Exploring a minibinder's interface with an acyl-CoA synthetase

The surface this binder covers, on an acyl-CoA synthetase from Vibrionaceae, brings together one face of a helix, short pieces of strand and the loops around them. It offers a mixture of greasy side chains, charges and exposed backbone. The binder is a 65-residue miniprotein with three helices. All the structures and outcomes here come from computation, and none has been measured.

The target sequence, possibly one domain of the enzyme: MSFVQRDLNIVVHIHRGKEKHGYELGTRQAWKCGEKAHRVKRIIGVIKGKVTCVIEDVTATLSTVNTNLCHSLDTEGRYIFIGGVCSNEADILVDKHHDLIFQKIKGLGQGHRYFTYDELNVQVRN

The starting binder: SMESKLRAIARKVVEAKQEGRPAESFKIIREGLKELGIEDRPLANKLIKRVIELVGEIVKELAAQ

Modelled complex:
């Protein structure tokens, strides 16, 4: 509440990561992004603009070649988002998906993108 | 000690990675912390970070052999 305007969402394209490592790891790890990663509280994995994974209350930490959770990628200097609760489109036997799951986010480029919560709400509604 | 318990969790993560199951990493960590009685979210997040650091230490130790 008190820091919502400063807090960021990061939207990431997870098609490859999800195929290789599943929704959660494919969304959390590992993103070539700058110091704004430390302002991120929510990470959102999309495939073709559709939200497929949402992880609330994350914390960014730098990954190294030794700390990365996927041996097949060089992650030195990239961010991994830890903590929080993962919800994804394939969750079975849950009472409710996150409200963002299945929504489309328009206007995304090829890389990651940051939104404040207000910006994201506008982008999803449009 | 807490450190030795976290290292045991980290060893399970390394084992899963070596067996081609890196997607299980966060499940292993969460289940390990739950077994230790760690349910406070801010504390759990700090301990997750520590477990990941310990994964890195174990990987470095294995590479030095």
């Amino acid at each position: 509440m008190s820091f919502v305007q400063r807090d960021l969402n990061i939207v990431v394209h997870i098609h490859r990561g999800k195929e290789k490592h599943g929704y959660e790891l494919g969304t959390r790890q590992a993103w070539k992004c700058g110091e704004k990663a430390h302002r991120v509280k929510r990470i959102i994995g999309v495939i073709k603009g559709k939200v497929t994974c949402v992880i609330e209350d994350v914390t960014a930490t730098l990954s190294t070649v030794n700390t990365n959770l996927c041996h097949s990628l060089d992650t030195e200097g990239r961010y991994i988002f830890i903590g929080g609760v993962c919800s994804n489109e394939a969750d079975i036997l849950v009472d409710k998906h996150h409200d963002l799951i299945f929504q489309k986010i328009k206007g995304l480029g090829q890389g990651h993108r940051y939104f404040t919560y207000d910006e994201l709400n506008v982008q999803v509604r449009n | 000690s807490m450190e030795s318990k976290l290292r045991a969790i980290a060893r399970k993560v390394v084992e899963a990675k070596q067996e081609g199951r890196p997607a299980e990493s966060f499940k292993i960590i969460r289940e390990g912390l739950k077994e230790l009685g760690i349910e406070d979210r801010p504390l759990a997040n700090k301990l997750i970070k520590r477990v990941i650091e310990l994964v890195g230490e174990i990987v470095k130790e294995l590479a030095a052999q």

Each mutant is made from the best design so far, called the template, and compared with it. Mutations always refer to the binder.

Would the G56N mutant outcompete the starting template for the target? No, it is predicted to lose. The binder's Gly56, on helix 3, only grazes target Asn66 and Thr67. With asparagine there, no reliable binding arrangement emerges, so there are no new contacts to explain the loss.

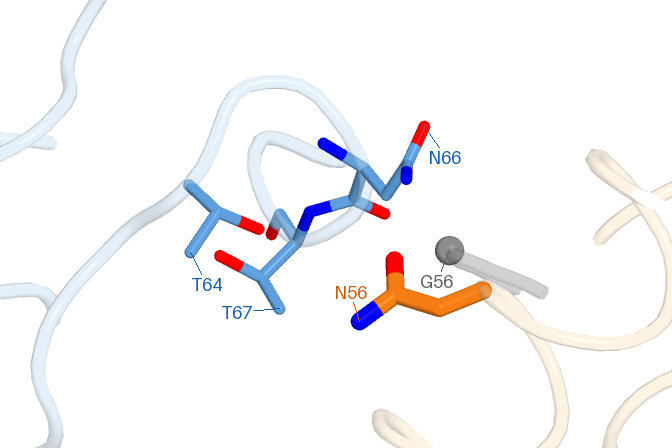
G56N beside target Thr64, Asn66 and Thr67, with the old side chain in gray, the new one in orange and target residues in blue. Here and below, any dashes link polar atoms that lie close in one sampled model; some don't hold up in repeat predictions, and the text doesn't count them.

How would P22H change the binder's engagement with the target? It weakens the predicted engagement. Pro22, on binder helix 2, rests against target Cys70, while the histidine mutant cannot be placed with confidence. Proline's compact, rigid ring may suit this spot, and it stays.

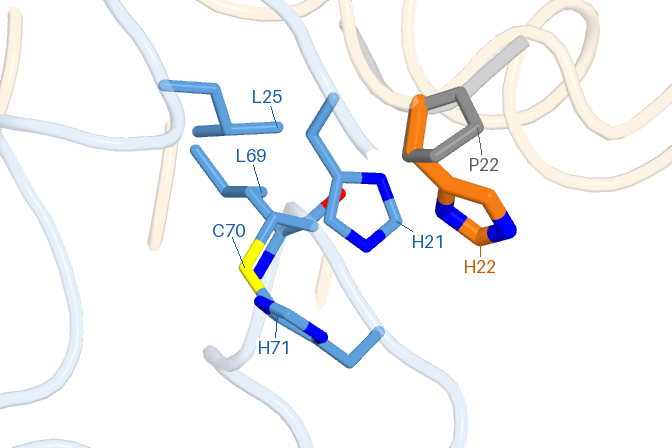
P22H near target His21, Leu69, Cys70 and His71.

Is I48W an improvement over the template? Yes, it is a predicted improvement. On binder helix 3, Ile48 touches target Ile82, and the broader tryptophan reaches Gly83 as well. Binder Arg41 now meets target Asp57, and binder Asn45 hydrogen-bonds to target Thr59, although helix 2 gives up contacts with target His21 and Ile80. The ring may help seat this end of helix 3. I48W joins the template.

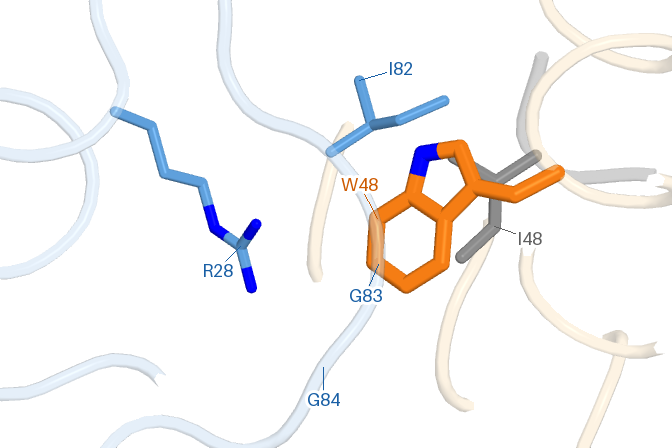
I48W with target Arg28, Ile82, Gly83 and Gly84.

If N45E went into the binder, would the complex be more or less stable? Far less stable, the prediction says. Binder Asn45 hydrogen-bonds to target Thr59 and the backbone of Asp57, whereas the mutant finds no convincing fit. Glutamate is longer, lacks the amide's hydrogen-bond donor and brings negative charge near an aspartate, any of which could hurt.

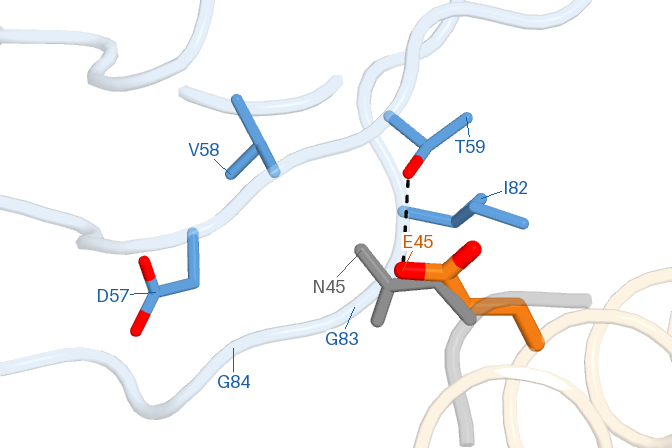
N45E among target Asp57, Thr59, Gly83 and Gly84.

Would skipping R41Q mean missing a better binder? Yes, it is expected to bind better, and it is kept. Arg41, on binder helix 3, forms a salt bridge with target Asp57, while the neutral glutamine lies against target Gly84. The contacts do not show why that trade pays, but a salt bridge is evidently not always the favored option.

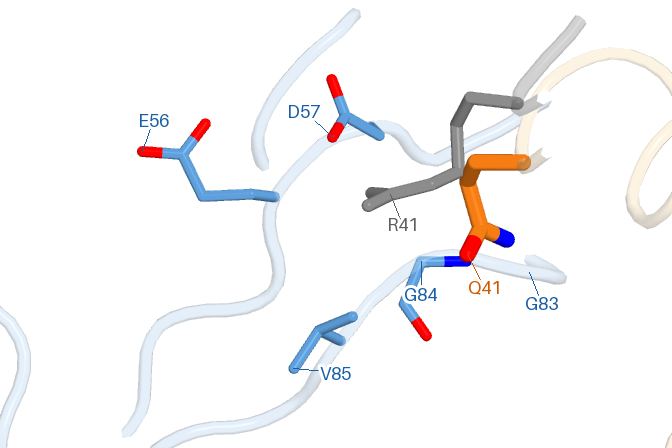
R41Q near target Glu56, Asp57 and Gly84.

Does the claim that W48T+I52V beats the template hold up? No, its predicted binding is far worse. In the template, Trp48 covers target Ile82 and Gly83, and binder Ile52, a helical turn away, nestles among target Thr67, Leu69 and Ile82. Shrinking both removes nonpolar surface and leaves no trustworthy complex, though this mutant cannot apportion the blame.

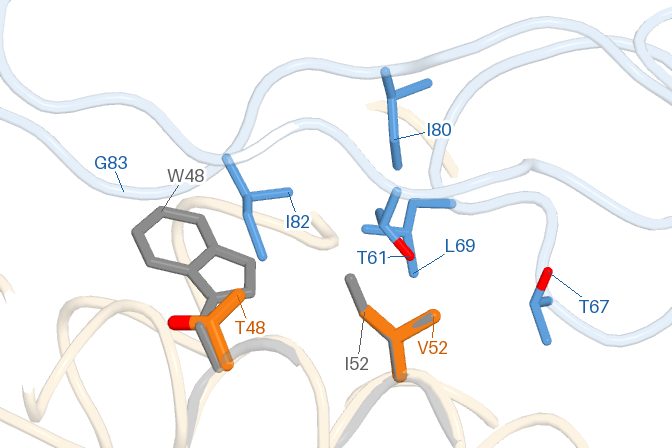
W48T+I52V laid onto the earlier design's pose, near target Thr67, Leu69, Ile82 and Gly83.

Would W48T alone outcompete the template? No, it is predicted to lose by a wide margin. Threonine keeps target Ile82 but misses Gly83. Binder Gln41 leaves target Gly84, and binder Asn45 loses its bond to the target's Asp57 backbone, while helix 2 gains contacts. In this template, the large ring seems to support its neighbors on helix 3.

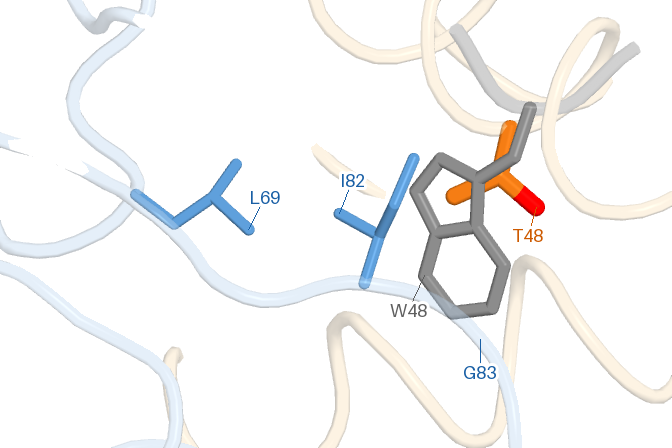
W48T with target Leu69, Ile82 and Gly83.

How would G56N affect engagement now that the template carries Trp48 and Gln41? It again weakens modelled engagement. Glycine skims target Asn66 and Thr67, and asparagine merely brushes Thr64 and Thr67. The added polar group finds no hydrogen-bond partner on the target here.

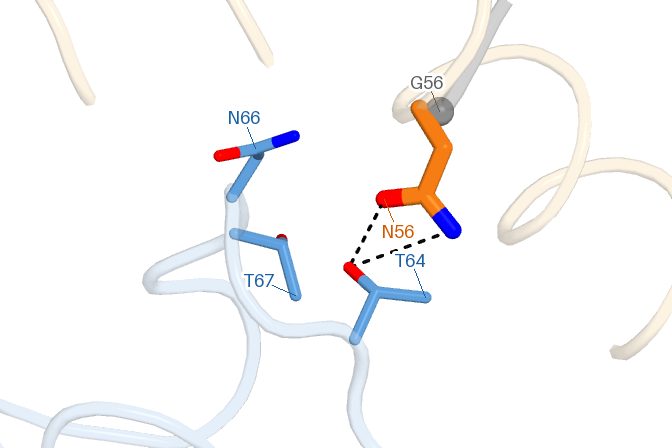
G56N alongside target Thr64, Asn66 and Thr67.

Is I52V by itself an improvement? No, it is a predicted step backward. Valine, one carbon smaller, retains target Thr67 but loses Leu69 and Ile82. Elsewhere, binder Pro22 picks up target His71 and binder Gln41 loses target Gly84. Isoleucine's extra reach probably helps fill this hydrophobic patch.

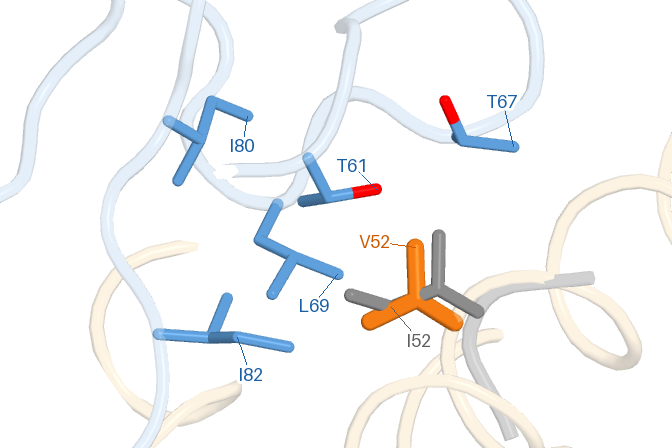
I52V facing target Thr67, Leu69 and Ile82.

With P22K+G56N, would the complex be more or less stable? Less stable, as modelled. Binder Lys22 exchanges proline's contact with target Cys70 for one with Leu69 and a hydrogen bond to the His71 backbone. Binder Asn56 bonds to target Thr64 and Asn66. However, binder Lys17 loses its bond to the target's Asn68 backbone, and binder Ile52 parts from target Leu69. The new bonds may not repay those losses.

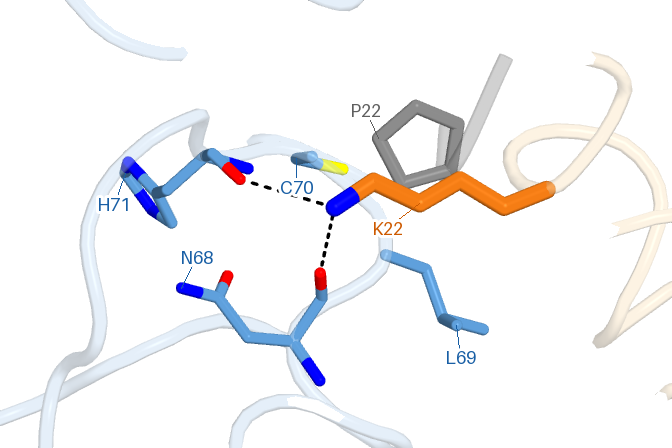
P22K beside target Asn68, Leu69, Cys70 and His71.

Would leaving out V55N mean missing a better binder? No, predicted binding is about the same, so the template stands. Val55, on binder helix 3, only just reaches target Asn66 and Thr67, and asparagine adds an equally faint touch on Leu69. Such light contact may explain why polarity matters little here.

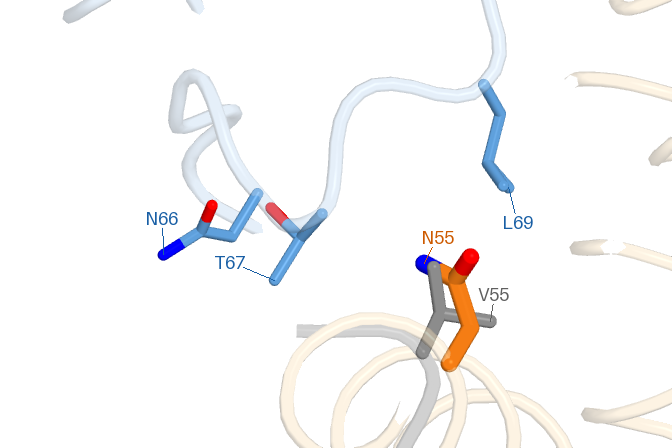
V55N near target Asn66, Thr67 and Leu69.

Is it fair to call F26Y+K49L a better binder than the template? Yes, according to the prediction, and both mutations carry forward. On binder helix 2, Tyr26 keeps phenylalanine's contacts with target Leu25, Arg28 and Leu69, drops Ile80 and adds a hydrogen bond to Gln29. On helix 3, Leu49 settles against target Thr61 and Ile82, which lysine hardly reaches. The hydroxyl, the greasier side chain or both could be responsible.

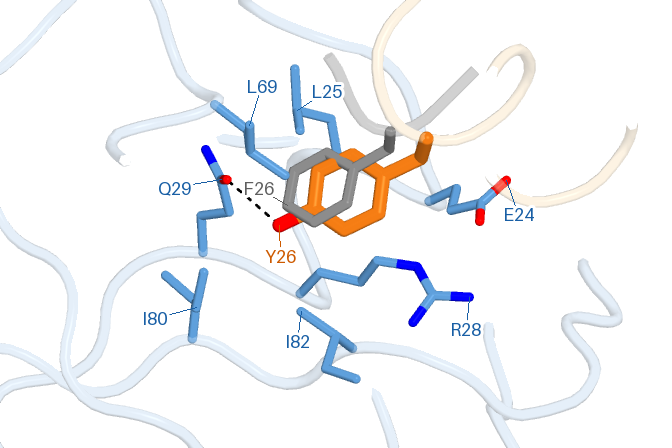
F26Y among target Leu25, Arg28, Gln29 and Leu69.

Would S4A+W48T outcompete this template? Yes, it is predicted to, and it becomes the template. Position 4, on binder helix 1, makes no lasting target contact as either serine or alanine. Binder Thr48 only skims target Ile82 and Gly83, where tryptophan sits snugly. Binder Tyr26 gains target Glu24 and binder Asn45 gains target Gly83, while some other contacts lapse. This does not clearly explain the gain. Given the earlier heavy loss with W48T, either Ala4 or the arrival of Tyr26 and Leu49 may have changed what the binder needs at position 48.

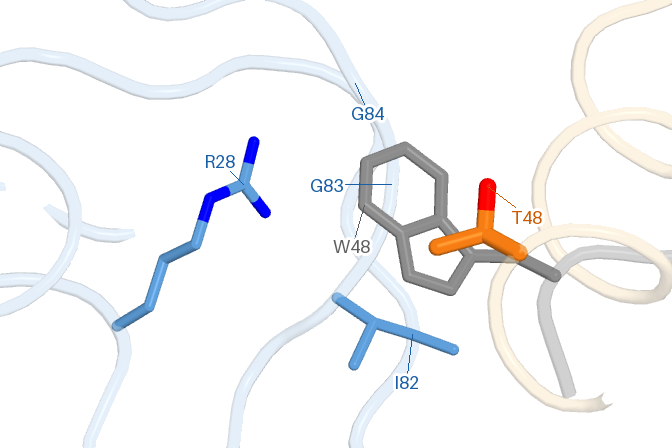
W48T near target Arg28, Ile82, Gly83 and Gly84.

What would I52V do to engagement in this setting? It greatly weakens predicted engagement. Valine holds on to target Thr67 and Leu69 but again loses Ile82. Across different templates, the smaller side chain seems to underfill this site.

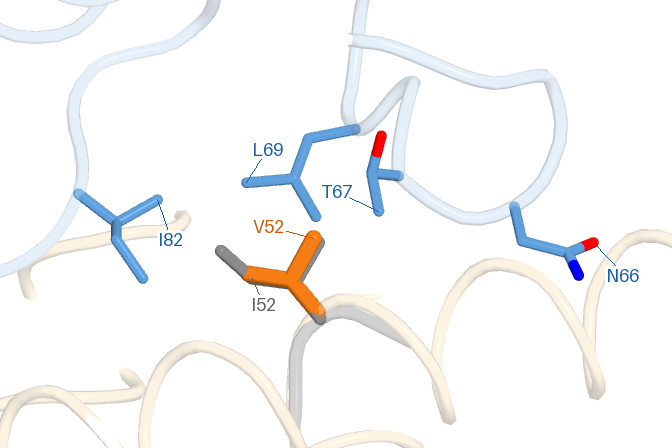
I52V with target Asn66, Thr67, Leu69 and Ile82.

Is G56N an improvement on the current template? Yes, this time it improves predicted binding and is retained. Where glycine scarcely meets target Asn66, asparagine presses against it and hydrogen-bonds to the backbone of Val65 and Asn66. Binder Leu49 also gains target Thr67, though binder Tyr26 loses its bond to target Gln29. The intervening mutations may position the amide to reach backbone groups that it misses in earlier mutants.

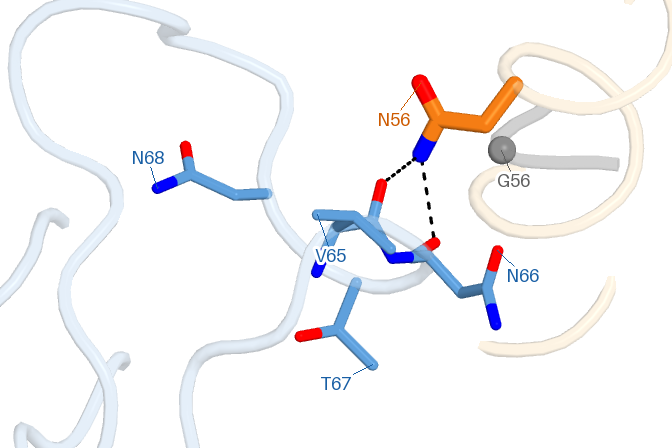
G56N beside target Val65, Asn66, Thr67 and Asn68.

Would R30K+L49F make the complex more or less stable? Much less stable, by the prediction. Arg30, on binder helix 2, forms a salt bridge with target Glu24 while sitting close to the like-charged Arg28. Binder Leu49 lies on target Thr67 and Ile82. The mutant has no dependable placement, so lysine's shorter reach and phenylalanine's bulk both remain suspects.

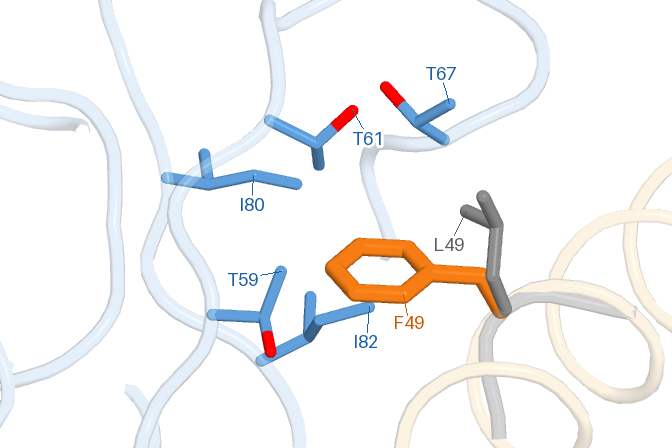
L49F laid onto the earlier design's pose, near target Thr59, Thr61, Thr67 and Ile82.

Would passing over Y26D+I52L cost us a better binder? No, predicted binding falls sharply. The binder adopts a different pose: Asp26 touches target Gly83, and binder Leu52 moves from target Thr67 and Leu69 to Glu24, Leu25 and Arg28, formerly the tyrosine's partners. Replacing an aromatic ring with a small acid could cause this, but leucine's different branching may contribute.

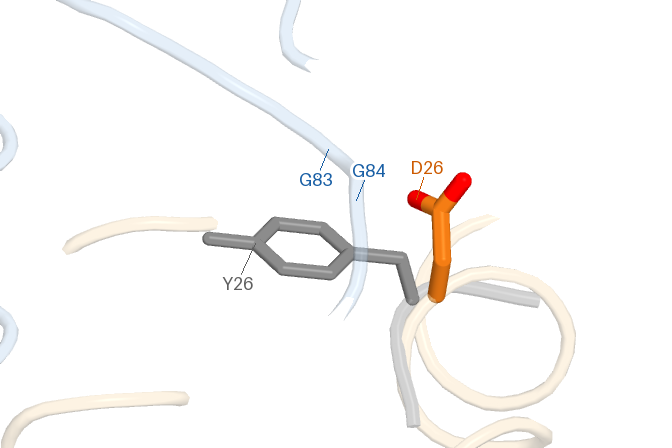
Y26D near target Gly83 and Gly84, with the old binder laid onto the new pose.

Should we agree that Y26F+V59T is a better binder? No, it is expected to bind far worse. Phenylalanine keeps most of tyrosine's partners but loses target Ile82, and binder position 59 has no consistent target contact before or after. Despite some new contacts elsewhere, binder Asn45 loses its hydrogen bonds to target Asp57 and Thr59. That distant disruption may matter, but it cannot be pinned on either mutation.

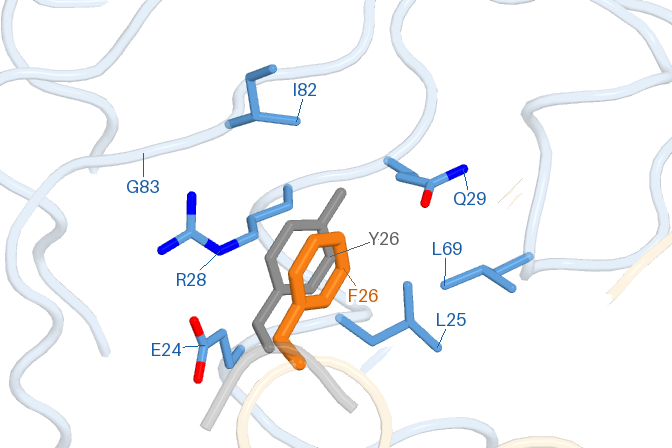
Y26F among target Glu24, Leu25, Arg28, Leu69 and Ile82.

Would A23V+N56G outcompete the template? No, it is predicted to lose heavily. On binder helix 2, Val23 leans on target His21, which alanine only brushes. Binder Gly56, however, surrenders the backbone hydrogen bonds to target Val65 and Asn66. Undoing G56N probably accounts for some of the drop, while valine's own effect is unknown.

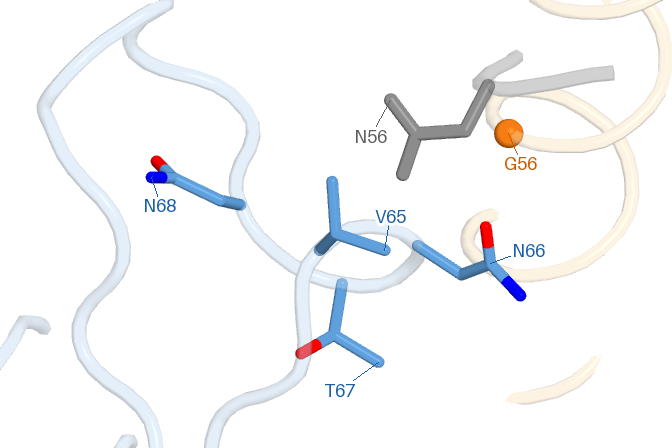
N56G beside target Val65, Asn66, Thr67 and Asn68.

The best design overall is therefore the template carrying S4A+F26Y+R41Q+I48T+K49L+G56N. It has a confidently modelled interface and is predicted to bind far better than the starting binder.

Its sequence: SMEAKLRAIARKVVEAKQEGRPAESYKIIREGLKELGIEDQPLANKLTLRVIELVNEIVKELAAQ

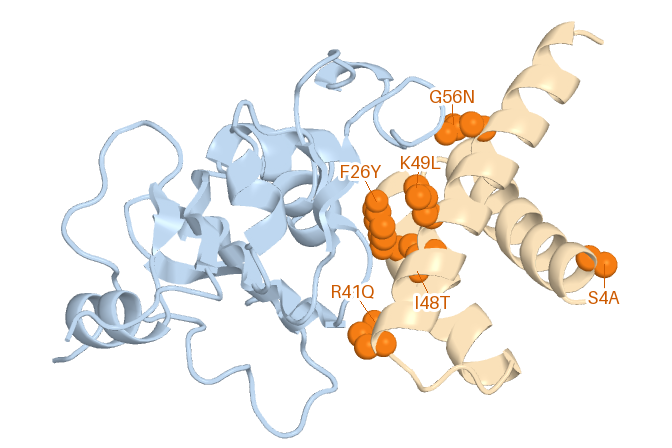
The whole final complex, with the target in pale blue, the binder in pale orange and side chains that differ from the start as orange spheres.

What does this target want from a binder? The predictions favor a hydrophobic center flanked by polar contacts. On binder helix 2, that means an aromatic residue at position 26, tyrosine in the best design, spanning target Leu25, Arg28, Leu69 and Ile82, with binder Arg30 paired to target Glu24. On helix 3, it means isoleucine at 52 against target Thr67 and Leu69, and leucine at 49 against Thr67 and Ile82. The preferences at 26, 30 and 49 are less certain because those positions change only in double mutants.

Around that center, the predictions favor neutral amides. Binder Asn45 bonds to target Thr59 and the backbone of Asp57 and Gly84, binder Gln41 rests on target Asp57, and binder Asn56 helps when it can reach the backbone of target Val65 and Asn66. Position 48 also depends on context, with tryptophan favored early and threonine acceptable only alongside other mutations. The predictions argue against glutamate at 45, valine at 52 and histidine at 22, and, more tentatively, against a small acid at 26 or a bulky ring at 49.